Designing a minibinder for an HDOD domain protein from Oxalobacteraceae

The site on this HDOD domain-containing protein from Oxalobacteraceae poses a mixed chemical problem. Aromatic and aliphatic side chains, on helices and loops alike, lie among acidic and other polar groups. A binder has to cover the greasy patches without stranding the charges beside them.

Target sequence: MYDWLRRIFSDSAKGGATAVASRPRVAAMAAAASTTPVPAPARTAHFASDSVTSMQRDQVDFIFASWLFEAESHPDLFTNGSEDAILAALDGVVKSNESGAHLVRRMPGVIPQLLQSLRSGDFAGPELARKISSDLVLVAEVLRLANSVAYSTGKPITSIDHAILVLGQDGLRQLITSVAFKPIINLNSGSFTRMVAPRLWAQSERCALANRLLAVEEPVEPLEVFLAGLVQNVGLTVSLRVIDKLSDGRQPIGSPTFCNALASYGRTLAHNIGSEWHFPESVMTAIHEQGENKRSTNLSPVGKVLLMGNYLSKIELLSRHGVVDIDDPHMVDGLSDKEMACLHQLTEVEEREWVTISGGNSR

Starting binder, 74 residues: SREKLIRLRLNFLTLVAHQEGVLTQDEARELVAFIADLLMYNAGQAEKVVAKARELAGGRDTTELARNIRYAFQ

Every structure and binding outcome here comes from computation, with no experimental measurement behind it.

The binder's first helix lies across the target's Met55, Phe62 and Ile63, and its second meets the loop carrying Asp76, Leu77 and Phe78. Its first and fourth helices both reach the target's His330. Each variant is compared with the parent sequence, meaning the best design so far.

With asparagine in place of Leu8 and arginine in place of Gln19, predicted binding is unchanged. In the first helix, Leu8 rests against the target's Ile63 and Glu72, whereas asparagine hydrogen-bonds to Ser66. That bond may offset the lost packing, which includes the binder's Lys4 on Glu72 and Leu15 on Leu77. Either residue at position 19 only grazes the target's Asn260. The parent sequence stays.

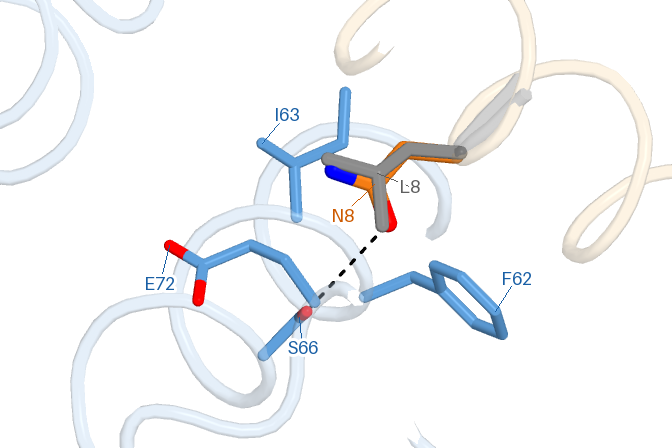
Asparagine in place of Leu8 near Phe62, Ile63, Ser66 and Glu72, with the old side chain gray, the new one orange and target residues blue. These views use one predicted model apiece and draw its polar contacts as dashes; only those that persist from model to model count as bonds in the text.

A variant with valine in place of Phe12 and lysine in place of Leu15 is predicted to bind far more weakly and is dropped. Phe12, in the first helix, spans the target's Met55, Asp58, Gln59 and Phe62, and the shorter valine misses Met55. Lysine leaves the leucine's partners, Phe62 and Leu77, for Pro256. Two hydrophobic contacts are thinned at once, so neither edit can take the blame alone.

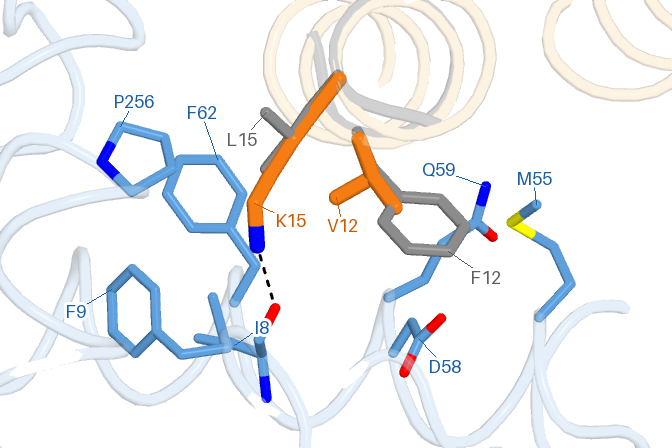
Valine in place of Phe12 and lysine in place of Leu15, with the old binder laid onto the new pose, near the target's Met55, Phe62 and Pro256.

Aspartate in place of Phe12 with methionine in place of Leu15 comes out level in the prediction and is not kept. Aspartate also misses the target's Met55, and it puts a negative charge beside Asp58. Methionine moves onto Pro256 and Thr257, while the binder's Leu5 gains Ile63 and its Arg9 gains Gln59. These new contacts may compensate, but evidently an aromatic ring at position 12 is not essential.

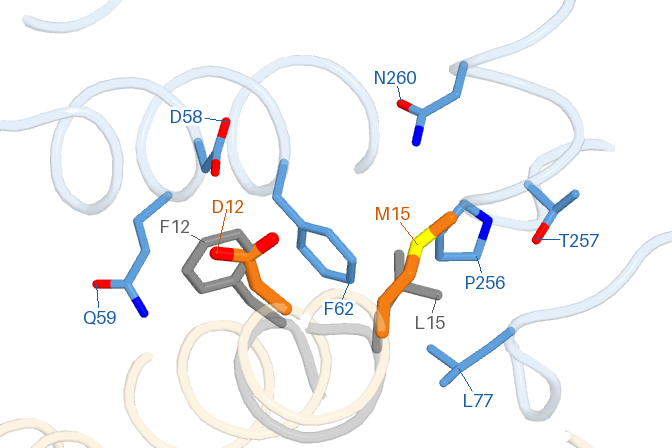
Aspartate in place of Phe12 and methionine in place of Leu15, with the target's Asp58, Phe62, Pro256 and Thr257.

Pairing valine in place of Phe12 with leucine in place of Ala28 is predicted to impair binding severely. No reliable binding arrangement emerges, so there are no new contacts to read. Ala28, in the second helix, sits against the target's Phe78, where leucine might be too bulky, although the valine could equally be responsible. Both edits are discarded.

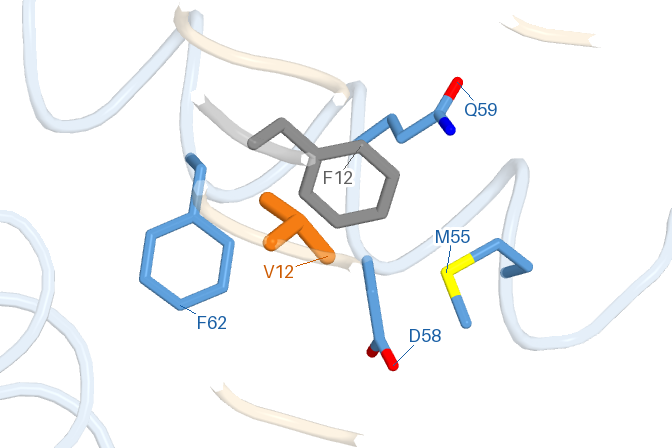
Valine in place of Phe12, with the target's Met55, Asp58, Gln59 and Phe62.

Threonine in place of Leu5 and isoleucine in place of Phe12 come out far behind in the prediction and are left out. Leu5, early in the first helix, leans on the target's Val324, and threonine trades this for a hydrogen bond to the backbone of Val323. Isoleucine misses Met55, and the target's Phe62 loses the binder's Leu15 while gaining Leu8. Both new residues branch at the beta carbon, which generally suits helices poorly and may contribute here.

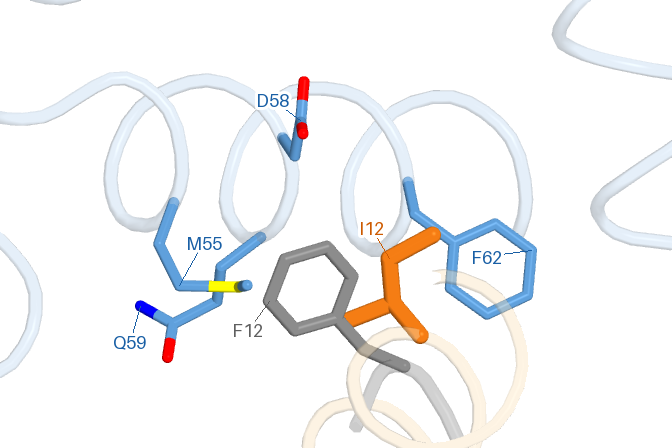
Isoleucine in place of Phe12, beside the target's Met55, Asp58, Gln59 and Phe62.

Predicted binding holds steady with aspartate in place of Arg29 and glutamate in place of Gln74. The second helix loses its salt bridge to the target's Asp76, but position 29 still touches Phe78. Position 74, at the binder's tail, only brushes His330 either way. Tolerance of a charge reversal suggests that this salt bridge adds little. The parent sequence is retained.

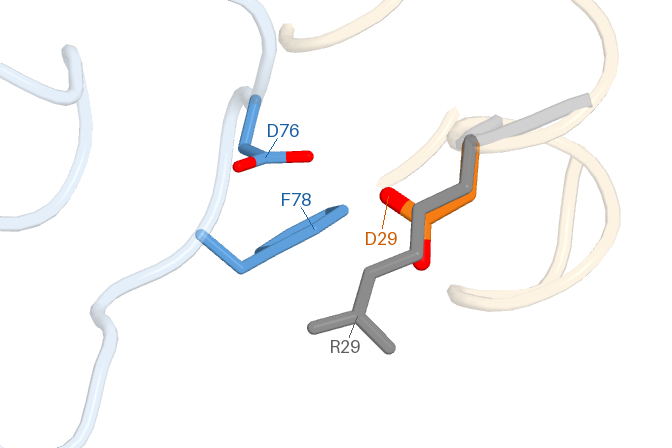
Aspartate in place of Arg29, with the target's Asp76 and Phe78.

A variant carrying glutamine in place of Leu8 and threonine in place of Val32 performs like the parent sequence in silico and does not replace it. Glutamine, like asparagine earlier, exchanges packing on the target's Ile63 and Glu72 for a hydrogen bond to Ser66. In the second helix, threonine only skims Pro75 and Leu77, where valine sat firmly on Leu77. Position 8 appears to accept either a hydrophobic group or an amide.

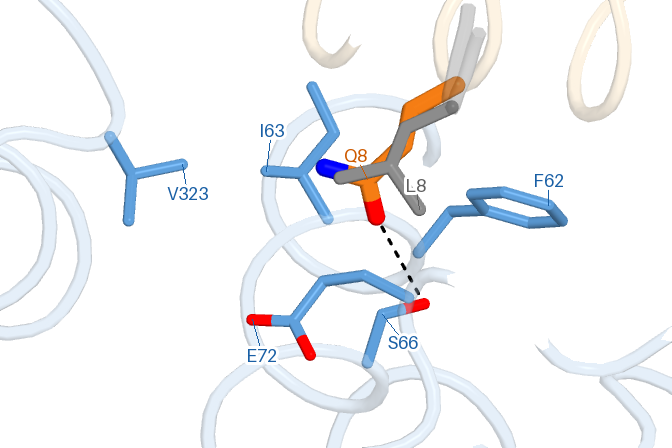
Glutamine in place of Leu8, near the target's Ile63, Ser66 and Glu72.

With isoleucine in place of both Leu5 and Phe12, predicted binding is reduced, and the edits are rejected. Position 5 shifts from the target's Val324 to Ile63, and position 12 again misses Met55. The binder's Asn11 and Leu15 come off Phe62, and Leu15 also leaves Leu77. New contacts from its Arg7 and Leu8 apparently fall short of making up the difference.

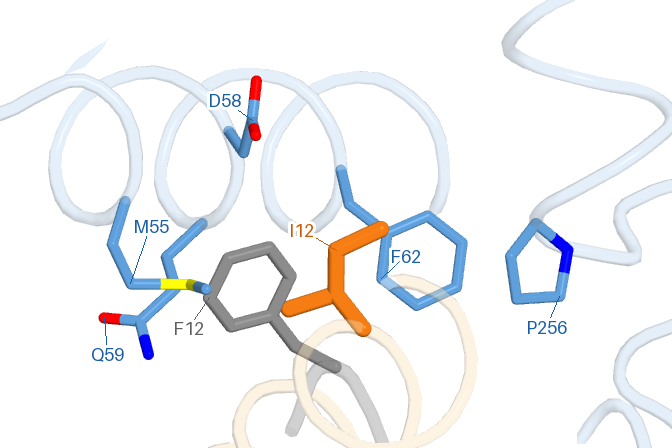
Isoleucine in place of Phe12, with the target's Met55, Gln59, Phe62 and Pro256.

Methionine in place of Arg29 and serine in place of Tyr71 make no real difference to predicted binding and are not adopted. Methionine gives up the salt bridge but lies along the target's Asp76, Leu77 and Phe78. In the fourth helix, serine keeps the backbone hydrogen bond to His330 and adds another hydrogen bond to it, while losing the tyrosine's packing. Both look like even trades.

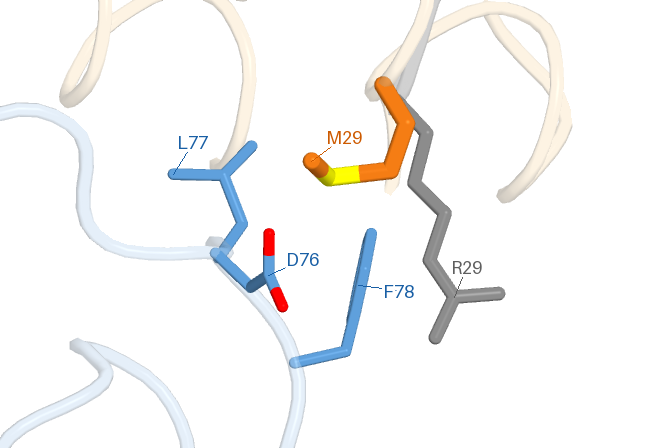
Methionine in place of Arg29, against the target's Asp76, Leu77 and Phe78.

The variant with methionine in place of Arg9 and lysine in place of Ala28 underperforms badly in silico and is set aside. Its placement on the target is too uncertain to interpret. In the parent sequence, Arg9 forms a salt bridge with the target's Asp328 and a hydrogen bond with His330, neither of which methionine can reproduce. Lysine may also crowd Phe78, so the loss could stem from either edit.

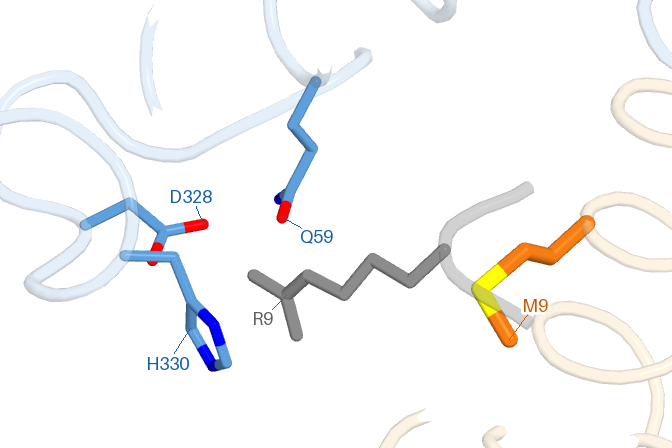
Methionine in place of Arg9, with the variant laid onto the earlier design's pose, near the target's Gln59, Asp328 and His330.

With asparagine in place of Leu38 and histidine in place of Tyr41, the binder is predicted to bind more tightly. Both lie in the loop after the second helix, and neither has a lasting target contact before or after, so the contacts do not explain the gain. More polar residues may suit this loop better. This variant becomes the parent sequence.

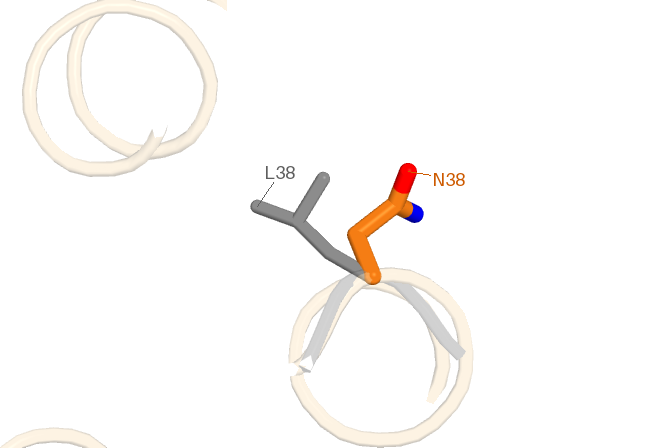
Asparagine in place of Leu38, with no target residue close enough to draw.

Threonine in place of Val16 together with lysine in place of Gln74 leaves predicted binding unchanged. Threonine loses the valine's faint contact with the target's Met55, and lysine, like glutamine, only brushes His330. Such marginal contacts seem to matter little, and neither edit is carried forward.

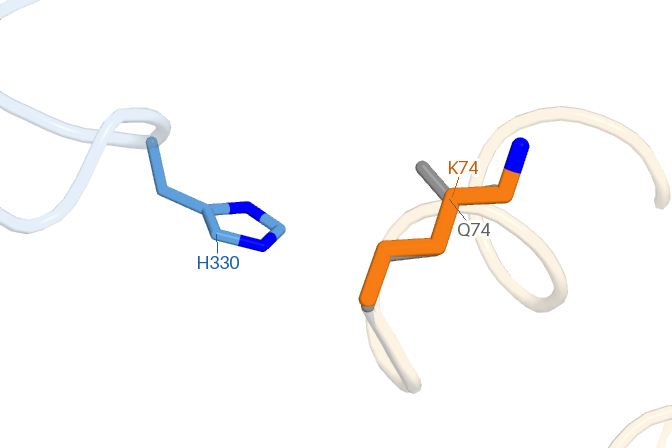
Lysine in place of Gln74, near the target's His330.

Predicted binding is improved by asparagine in place of Asp37 and aspartate in place of Gln45. The pair moves a negative charge from the end of the second helix to the start of the third, where aspartate could favor the helix dipole. That is only an inference, since neither position makes steady contact with the target in either form. Both edits join the parent sequence.

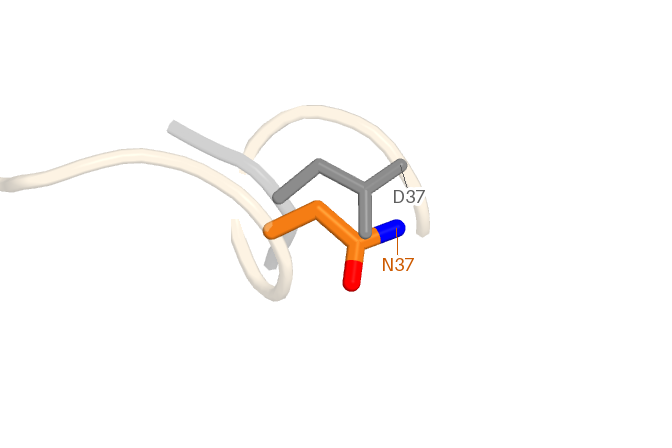
Asparagine in place of Asp37, with no target residue within drawing range.

Leucine in place of Phe12 and histidine in place of Tyr71 come out even with the parent sequence in the prediction, so it stands. Leucine keeps the target's Asp58, Gln59 and Phe62, and the binder's Leu13 takes over Met55. Histidine still rests on His330, although the hydrogen bonds to it from position 71 and Arg9 disappear. Leucine and aspartate, both unbranched at the beta carbon, have fared better at position 12 than valine and isoleucine, albeit with different accompanying edits.

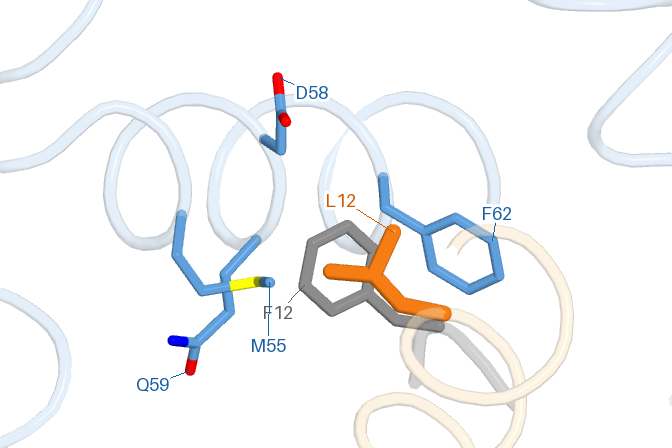
Leucine in place of Phe12, with the target's Met55, Asp58, Gln59 and Phe62.

With phenylalanine in place of Asn11 and glutamate in place of Tyr71, predicted binding is about the same, and the edits are not kept. The new ring in the first helix touches the target's Phe62, as asparagine did, and finds no further partner. Glutamate loses the packing on His330 but keeps the backbone hydrogen bond, which needs no particular side chain.

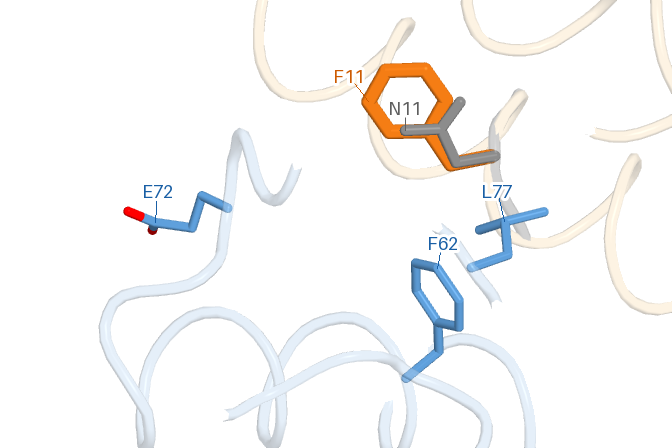
Phenylalanine in place of Asn11, near the target's Phe62, Glu72 and Leu77.

The best design overall carries Asn37, Asn38, His41 and Asp45, and it is predicted to bind far more tightly than the starting binder. Its confidently modelled interface keeps all the original contacts, with Val16 now settled against the target's Met55.

Final sequence: SREKLIRLRLNFLTLVAHQEGVLTQDEARELVAFIANNLMHNAGDAEKVVAKARELAGGRDTTELARNIRYAFQ

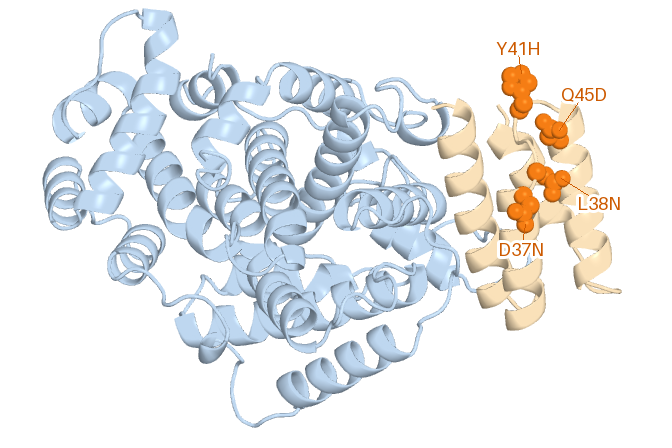
The whole final complex, with the target pale blue, the binder pale orange and side chains that differ from the start as orange spheres.

For this target, the predictions favor a first helix with Leu5 on the target's Val324, phenylalanine or leucine at position 12 over Phe62, Leu15 between Phe62 and Leu77, and Arg9 paired with Asp328 and His330. Aspartate at position 12 is also tolerated alongside methionine at 15. In the second helix, they favor a small Ala28 against the target's Phe78. Binder positions 8, 11, 29, 32 and 71 touch the target but accept varied chemistry, and the predicted gains come from polar edits away from the interface.

The edits to avoid are beta-branched residues at positions 5 and 12, lysine at 15, bulk at 28 and removal of Arg9. Each appears only alongside another edit, so these cautions are inferences from paired predictions.